# Nanobody substitutions against a plasmid stabilization protein

The target was a plasmid stabilization protein from the Microgenomates group.

Target sequence: MYEVKFTPKGKRDLKKLSKDIRSRVVKKLEFYSKEPDPLEFSKPLVDLPPATHRFKVGSYRIAFYIEEKIIFIVRIRHRKDIYR

Starting nanobody, numbered sequentially along the chain: QVQLVESGGGSVQAGGSLRLSCAASGYTSSINGYGWFRQAPGKEREGVAALNLLIDQAYYADSVKGRFTVSLDNAKNTVYLQMNSLKPEDTALYYCAASSRLSTDLLDPKNYQYWGQGTQVTVSA

All structures and binding outcomes here were computed, and none was measured experimentally.

## Step 1: Leu54 to Glu, Asp56 to Gly

Glutamate in place of Leu54 and glycine in place of Asp56, both in the binder's CDR2, made predicted binding far weaker. No reliable complex emerged. Leu54 had rested against target Leu14 and Val26, a greasy patch probably unsuited to a charge, while Asp56 had formed salt bridges with target Lys15 and Arg22. The starting design was retained.

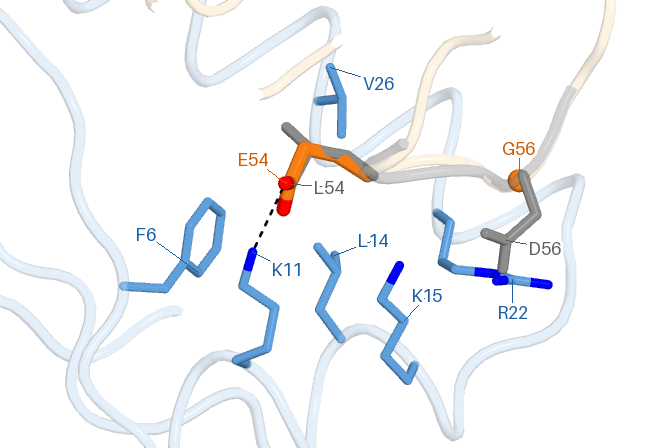
Glutamate in place of Leu54 and glycine in place of Asp56, with old side chains gray, new ones orange and target residues, including Leu14, Lys15, Arg22 and Val26, blue. Here and below, any dashes link polar atoms that lie close in one sampled model; the text goes by what most predictions agree on, which may be fewer bonds.

## Step 2: Leu53 to Tyr, Leu54 to Tyr

With tyrosines in place of binder Leu53 and Leu54, predicted affinity was far lower than at the start. The binder could not be placed confidently. Leu53 had made a backbone hydrogen bond to target Lys15, and two bulky rings may have crowded the loop out of position.

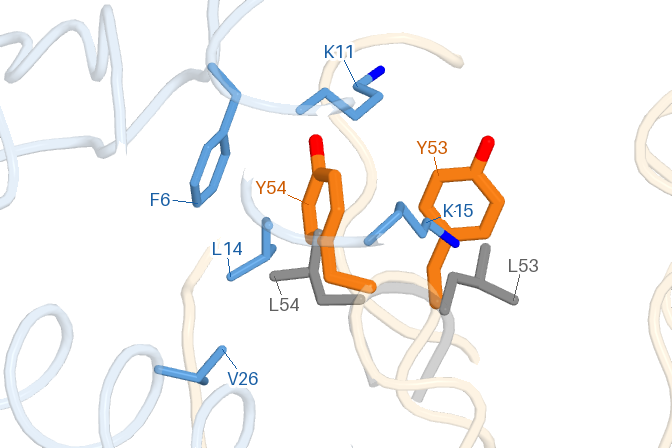
Tyrosines in place of Leu53 and Leu54, with target Phe6, Leu14, Lys15 and Val26.

## Step 3: Ser103 to Ile, Thr104 to Lys

Isoleucine in place of Ser103 and lysine in place of Thr104, in CDR3, underperformed the starting design in silico. Both original residues had hydrogen-bonded to target Glu30. Ile103 only grazed it, and Lys104 lay against it without forming the salt bridge their charges might suggest. A new salt bridge between binder Arg101 and target Glu3 apparently did not compensate.

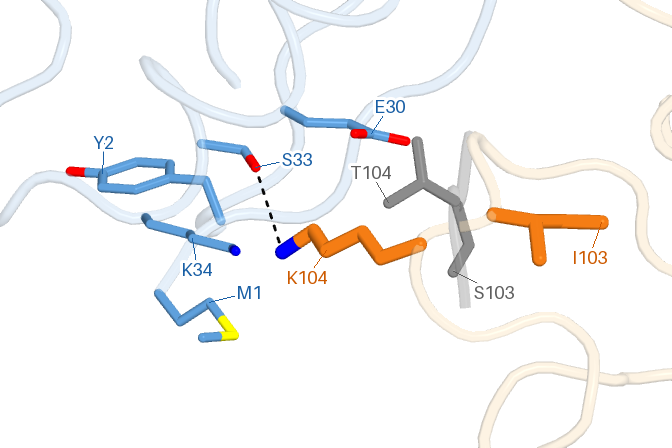
Isoleucine in place of Ser103 and lysine in place of Thr104 near target Glu30, Ser33 and Lys34, with the old binder overlaid on the new pose.

## Step 4: Asp56 to Asn, Ser103 to Pro

Asparagine in place of binder Asp56 and proline in place of Ser103 gave weaker predicted binding than the start. Neutral Asn56 lost the salt bridges to target Lys15 and Arg22. Pro103 made no lasting contact, and neighboring Thr104 lost its hydrogen bonds to target Glu30, suggesting that the rigid proline reshaped CDR3.

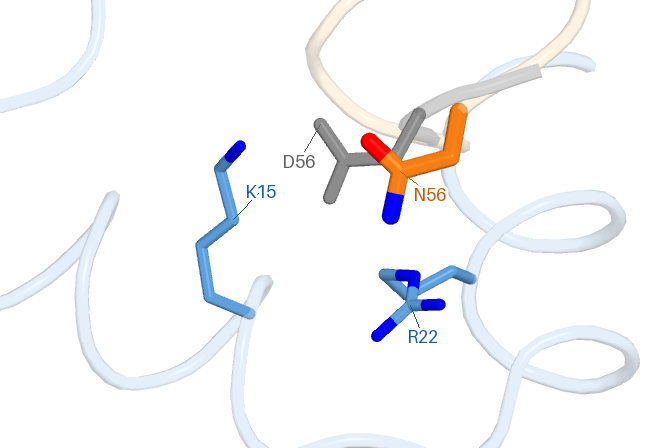
Asparagine in place of Asp56, with target Lys15 and Arg22.

## Step 5: Ile55 to Gln, Leu102 to Val

Glutamine in place of Ile55 in CDR2 and valine in place of Leu102 in CDR3 raised predicted affinity. Gln55 still touched target Val26, and its polar side chain added a hydrogen bond to Ser23. The smaller Val102 kept all of leucine's target partners: Val4, Val26, Leu29 and Glu30. Binder Asn32 also gained a hydrogen bond to the backbone of target Val4. Either substitution could have been responsible, and both were carried forward.

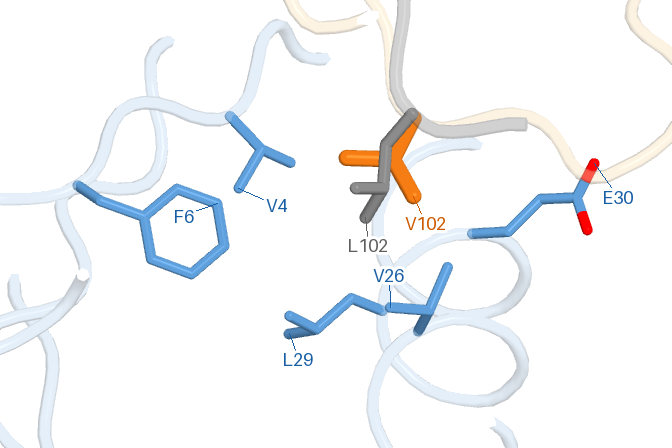
Valine in place of Leu102, among target Val4, Phe6, Val26, Leu29 and Glu30.

## Step 6: Gln57 to Ser, Ser100 to Arg

A binder with serine in place of Gln57 and arginine in place of Ser100 outperformed the best design so far in silico. Ser100, in CDR3, had hardly reached the target. The long, positive arginine formed a salt bridge with target Glu3, and its backbone hydrogen-bonded to that of Val4 on the same strand. Position 57 had little contact before or after, though its contribution was not isolated. Both substitutions were kept.

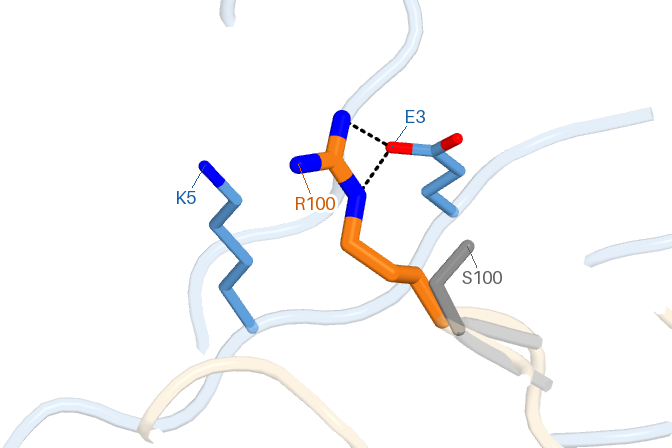
Arginine in place of Ser100, with target Glu3 and Lys5.

## Step 7: Ser30 to Glu, Asn52 to His, Gln55 to Ile

Glutamate in place of binder Ser30, histidine in place of Asn52 and isoleucine in place of Gln55 strengthened predicted binding. His52 reached target Val26, where asparagine had made no stable contact. The restored Ile55 lay along target Arg22, Ser23 and Val26, with a backbone hydrogen bond to Arg22.

In CDR1, the binder's new Glu30 lost serine's contact with target Lys5 in this model, and binder Arg100 lost its backbone bond to target Val4. Closer CDR2 packing along the helix may have outweighed those losses. All three substitutions went forward.

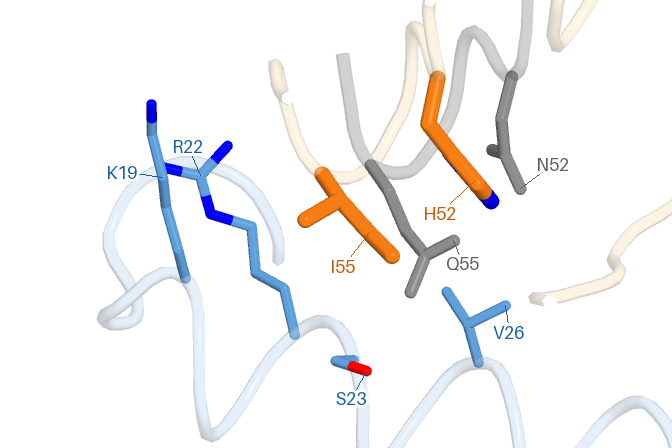
Isoleucine in place of Gln55 and histidine in place of Asn52, with target Lys19, Arg22, Ser23 and Val26.

## Step 8: Asp56 to Thr, Ser103 to Gly

Threonine in place of binder Asp56 and glycine in place of Ser103 left predicted affinity far below the best design so far. Thr56 hydrogen-bonded to target Arg22 but could not form aspartate's salt bridges. Gly103, lacking a hydroxyl, lost the hydrogen bond to target Glu30. Binder Val102 and Thr104 also came away from target Val26, perhaps because glycine loosened the loop.

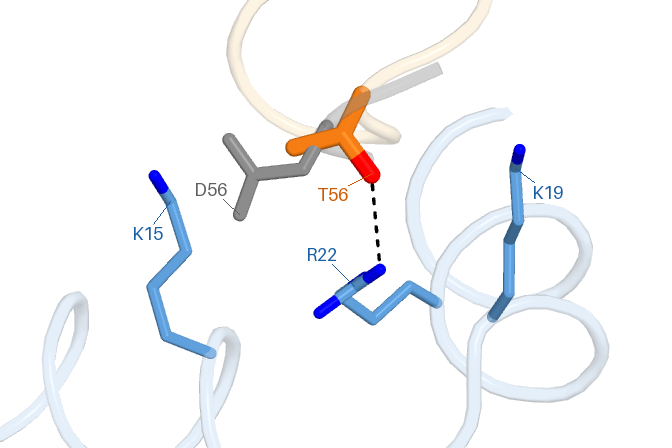
Threonine in place of Asp56, with target Lys15, Lys19 and Arg22.

## Step 9: Ser103 to Ile, Thr104 to Ile

With isoleucines in place of binder Ser103 and Thr104, predicted affinity was higher. Ile103 traded a hydrogen bond for packing against target Glu30. Ile104 kept the backbone hydrogen bond to that residue and spread across target Ser23, Val26 and Lys27. Ile103 had also appeared in step 3 beside lysine, so its value may depend on its neighbor, although the rest of the binder differed too. This became the best design so far.

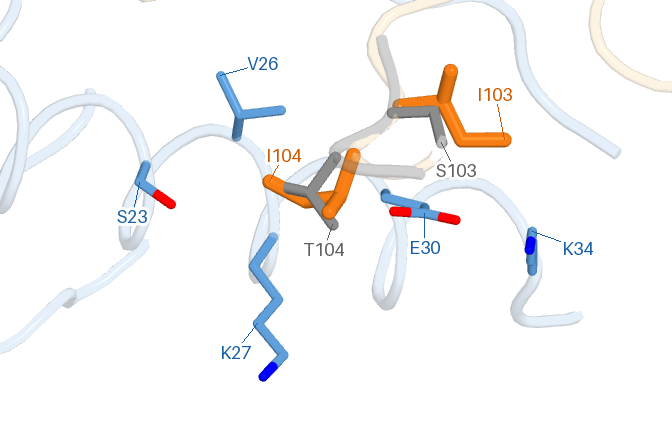
Isoleucines in place of Ser103 and Thr104, with target Ser23, Val26, Lys27 and Glu30.

## Step 10: Ile103 to Asn, Ile104 to Ala

Asparagine in place of binder Ile103 and alanine in place of Ile104 weakened predicted binding. Ala104 lost both the helix packing and the backbone hydrogen bond to target Glu30. Asn103 settled against target Val26, Lys27 and Glu30, but a polar amide was probably a poor replacement for isoleucine's broad nonpolar surface. Both isoleucines stayed.

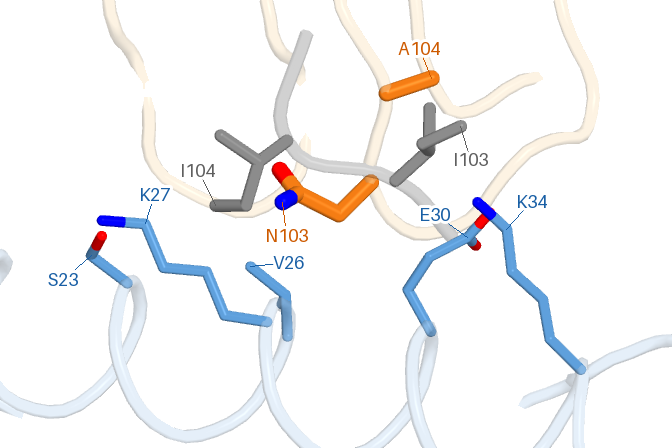
Asparagine in place of Ile103 and alanine in place of Ile104, with target Ser23, Val26, Lys27 and Glu30.

## Step 11: His52 to Leu, Ile55 to Gln, Asp56 to Leu

Leucine in place of His52, glutamine in place of Ile55 and leucine in place of Asp56 greatly underperformed the best design so far in silico. These CDR2 residues had together engaged target Lys15, Lys19, Arg22, Ser23 and Val26, and no dependable binding mode remained. Gln55 had been accommodated in step 5, so the leucines or the combination seemed the likelier cause.

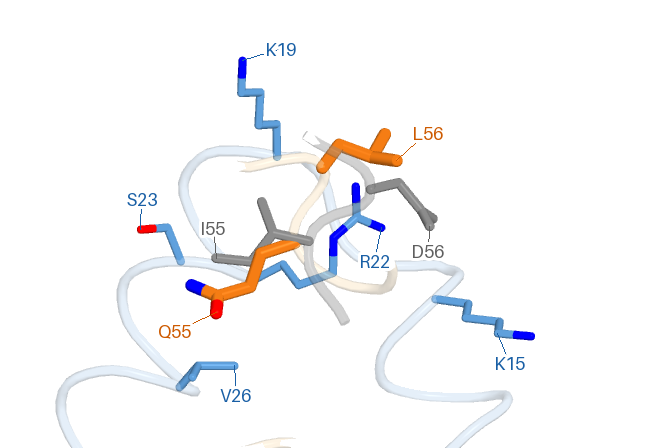
Glutamine in place of Ile55 and leucine in place of Asp56, with target Lys15, Arg22, Ser23 and Val26.

## Step 12: Glu30 to Asn, Ile104 to Thr

Asparagine in place of the binder's Glu30 and threonine in place of Ile104 made predicted binding much weaker. In the best design so far, binder Glu30 formed a salt bridge with target Lys5, which Asn30 only brushed. Thr104 added a hydrogen bond to the target's Glu30 but gave up packing against Ser23 and Val26. The salt bridge from binder Arg100 to target Glu3 also vanished, so the extra hydrogen bond came with losses at both strand and helix.

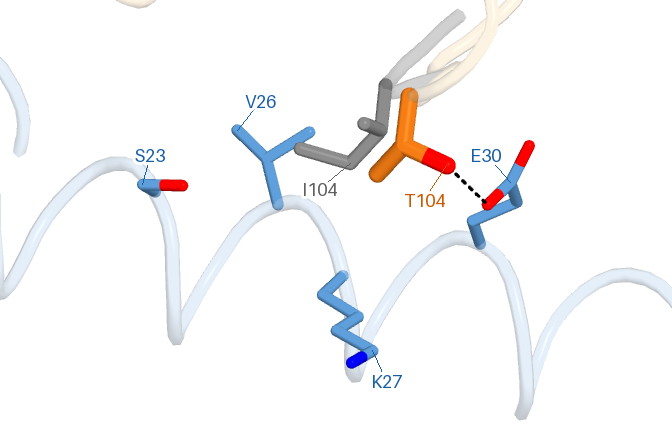
Threonine in place of Ile104, with target Ser23, Val26, Lys27 and Glu30.

## Step 13: Asp56 to Gly, Arg100 to Thr

Glycine in place of binder Asp56 and threonine in place of Arg100 left predicted affinity about the same. Gly56 preserved the backbone hydrogen bond to target Lys19, but the salt bridges to target Lys15, Arg22 and Glu3 all disappeared. The contacts did not explain why this cost so little. The step 9 design remained the best so far.

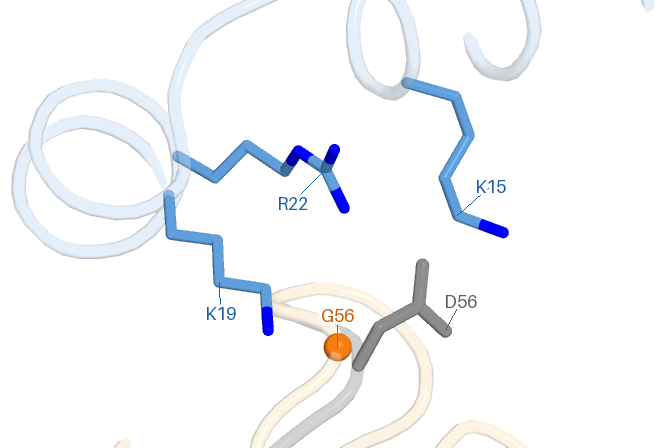
Glycine in place of Asp56, with target Lys15, Lys19 and Arg22.

## Step 14: Asp56 to Leu, Arg100 to Asn

With leucine in place of binder Asp56 and asparagine in place of Arg100, predicted affinity was lower. Leu56 leaned on target Lys15 and Arg22 without pairing their charges, and Asn100 found no lasting partner. Unlike step 13, this also removed CDR2 backbone hydrogen bonds to target Lys15 and Lys19, along with binder Glu30's salt bridge to target Lys5. Leucine's bulk may have disturbed the loop where glycine did not. Neither substitution was kept.

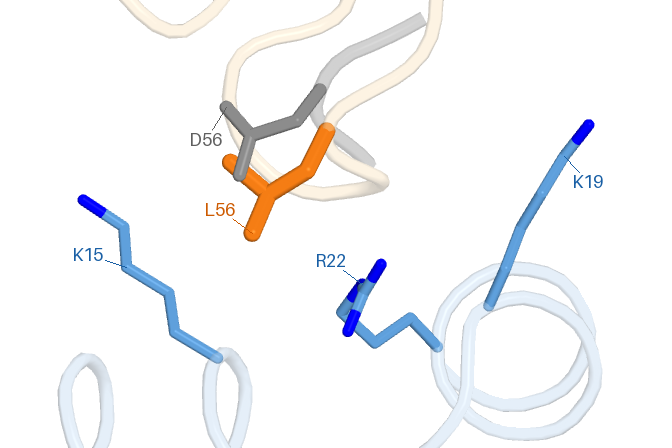
Leucine in place of Asp56, with target Lys15, Lys19 and Arg22.

## Step 15: Leu54 to Val, Arg100 to Asn, Ile103 to Val

Valine in place of binder Leu54, asparagine in place of Arg100 and valine in place of Ile103 gave far weaker predicted binding than the best design so far. Val54 still touched target Phe6, Leu14 and Val26 but lost a backbone hydrogen bond to Arg22, while Val103 still met target Glu30. Salt bridges to target Glu3 and Lys15 were lost. The shorter side chains may have filled the same sites less snugly.

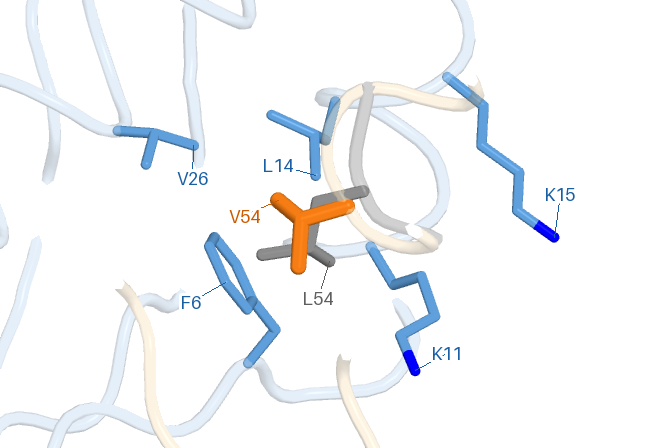
Valine in place of Leu54, with target Phe6, Leu14 and Val26.

## Step 16: Ser29 to Asp, Val102 to Leu

Aspartate in place of binder Ser29 and leucine in place of Val102 lowered predicted affinity sharply. Position 29, in CDR1, only skimmed target Lys11 either way. Leu102 kept valine's partners and added target Glu30, but binder His52 lost contact with target Val26, and binder Ile55 with target Arg22. The larger residue may have shifted CDR2, which would fit step 5, although neither step changed position 102 alone.

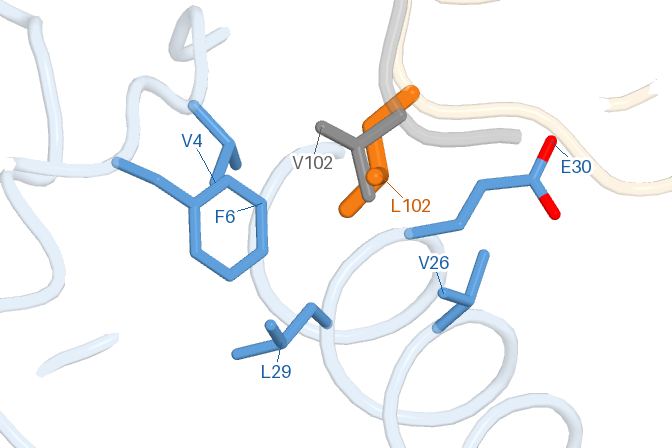
Leucine in place of Val102, among target Val4, Phe6, Val26, Leu29 and Glu30.

## The resulting design

The best design overall came from step 9, with a confidently modelled interface and far higher predicted affinity than the start. It carried Glu30, His52, Ser57, Arg100, Val102, Ile103 and Ile104, while position 55 had returned to isoleucine.

Final sequence: QVQLVESGGGSVQAGGSLRLSCAASGYTSEINGYGWFRQAPGKEREGVAALHLLIDSAYYADSVKGRFTVSLDNAKNTVYLQMNSLKPEDTALYYCAASRRVIIDLLDPKNYQYWGQGTQVTVSA

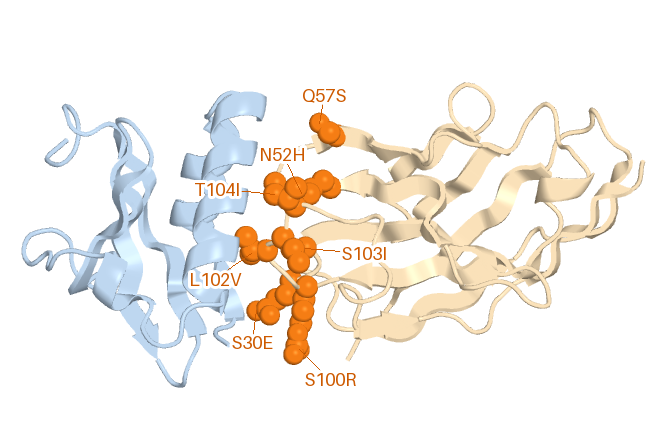
The final complex, with the target pale blue, the binder pale orange and side chains that differ from the start as orange spheres.

## What this target wants from a binder

The predictions favored nonpolar side chains from CDR2 and CDR3 gathered around target Val26. Binder Leu54 covered target Phe6, Leu14 and Val26, flanked by binder His52 and Ile55 on the helix. In CDR3, compact Val102 met target Val4, Val26 and Leu29, while binder Ile103 and Ile104 followed the helix between target Ser23 and Glu30. Backbone hydrogen bonds from binder positions 53, 54, 56 and 104 accompanied this packing.

Around that core, the favored design paired opposite charges: binder Glu30 with target Lys5, binder Asp56 with target Lys15 and Arg22, and binder Arg100 with target Glu3. The charges at 56 and 100 appeared dispensable when replaced together by glycine and threonine.

The predictions disfavored binders with a charged, aromatic or shorter residue at 54, with asparagine, threonine or leucine at 56, or with leucine restored at 102. The same held for proline or glycine at 103 and for a small or polar residue at 104. Because every step combined substitutions, these preferences were inferred from combinations and were not established for any position alone.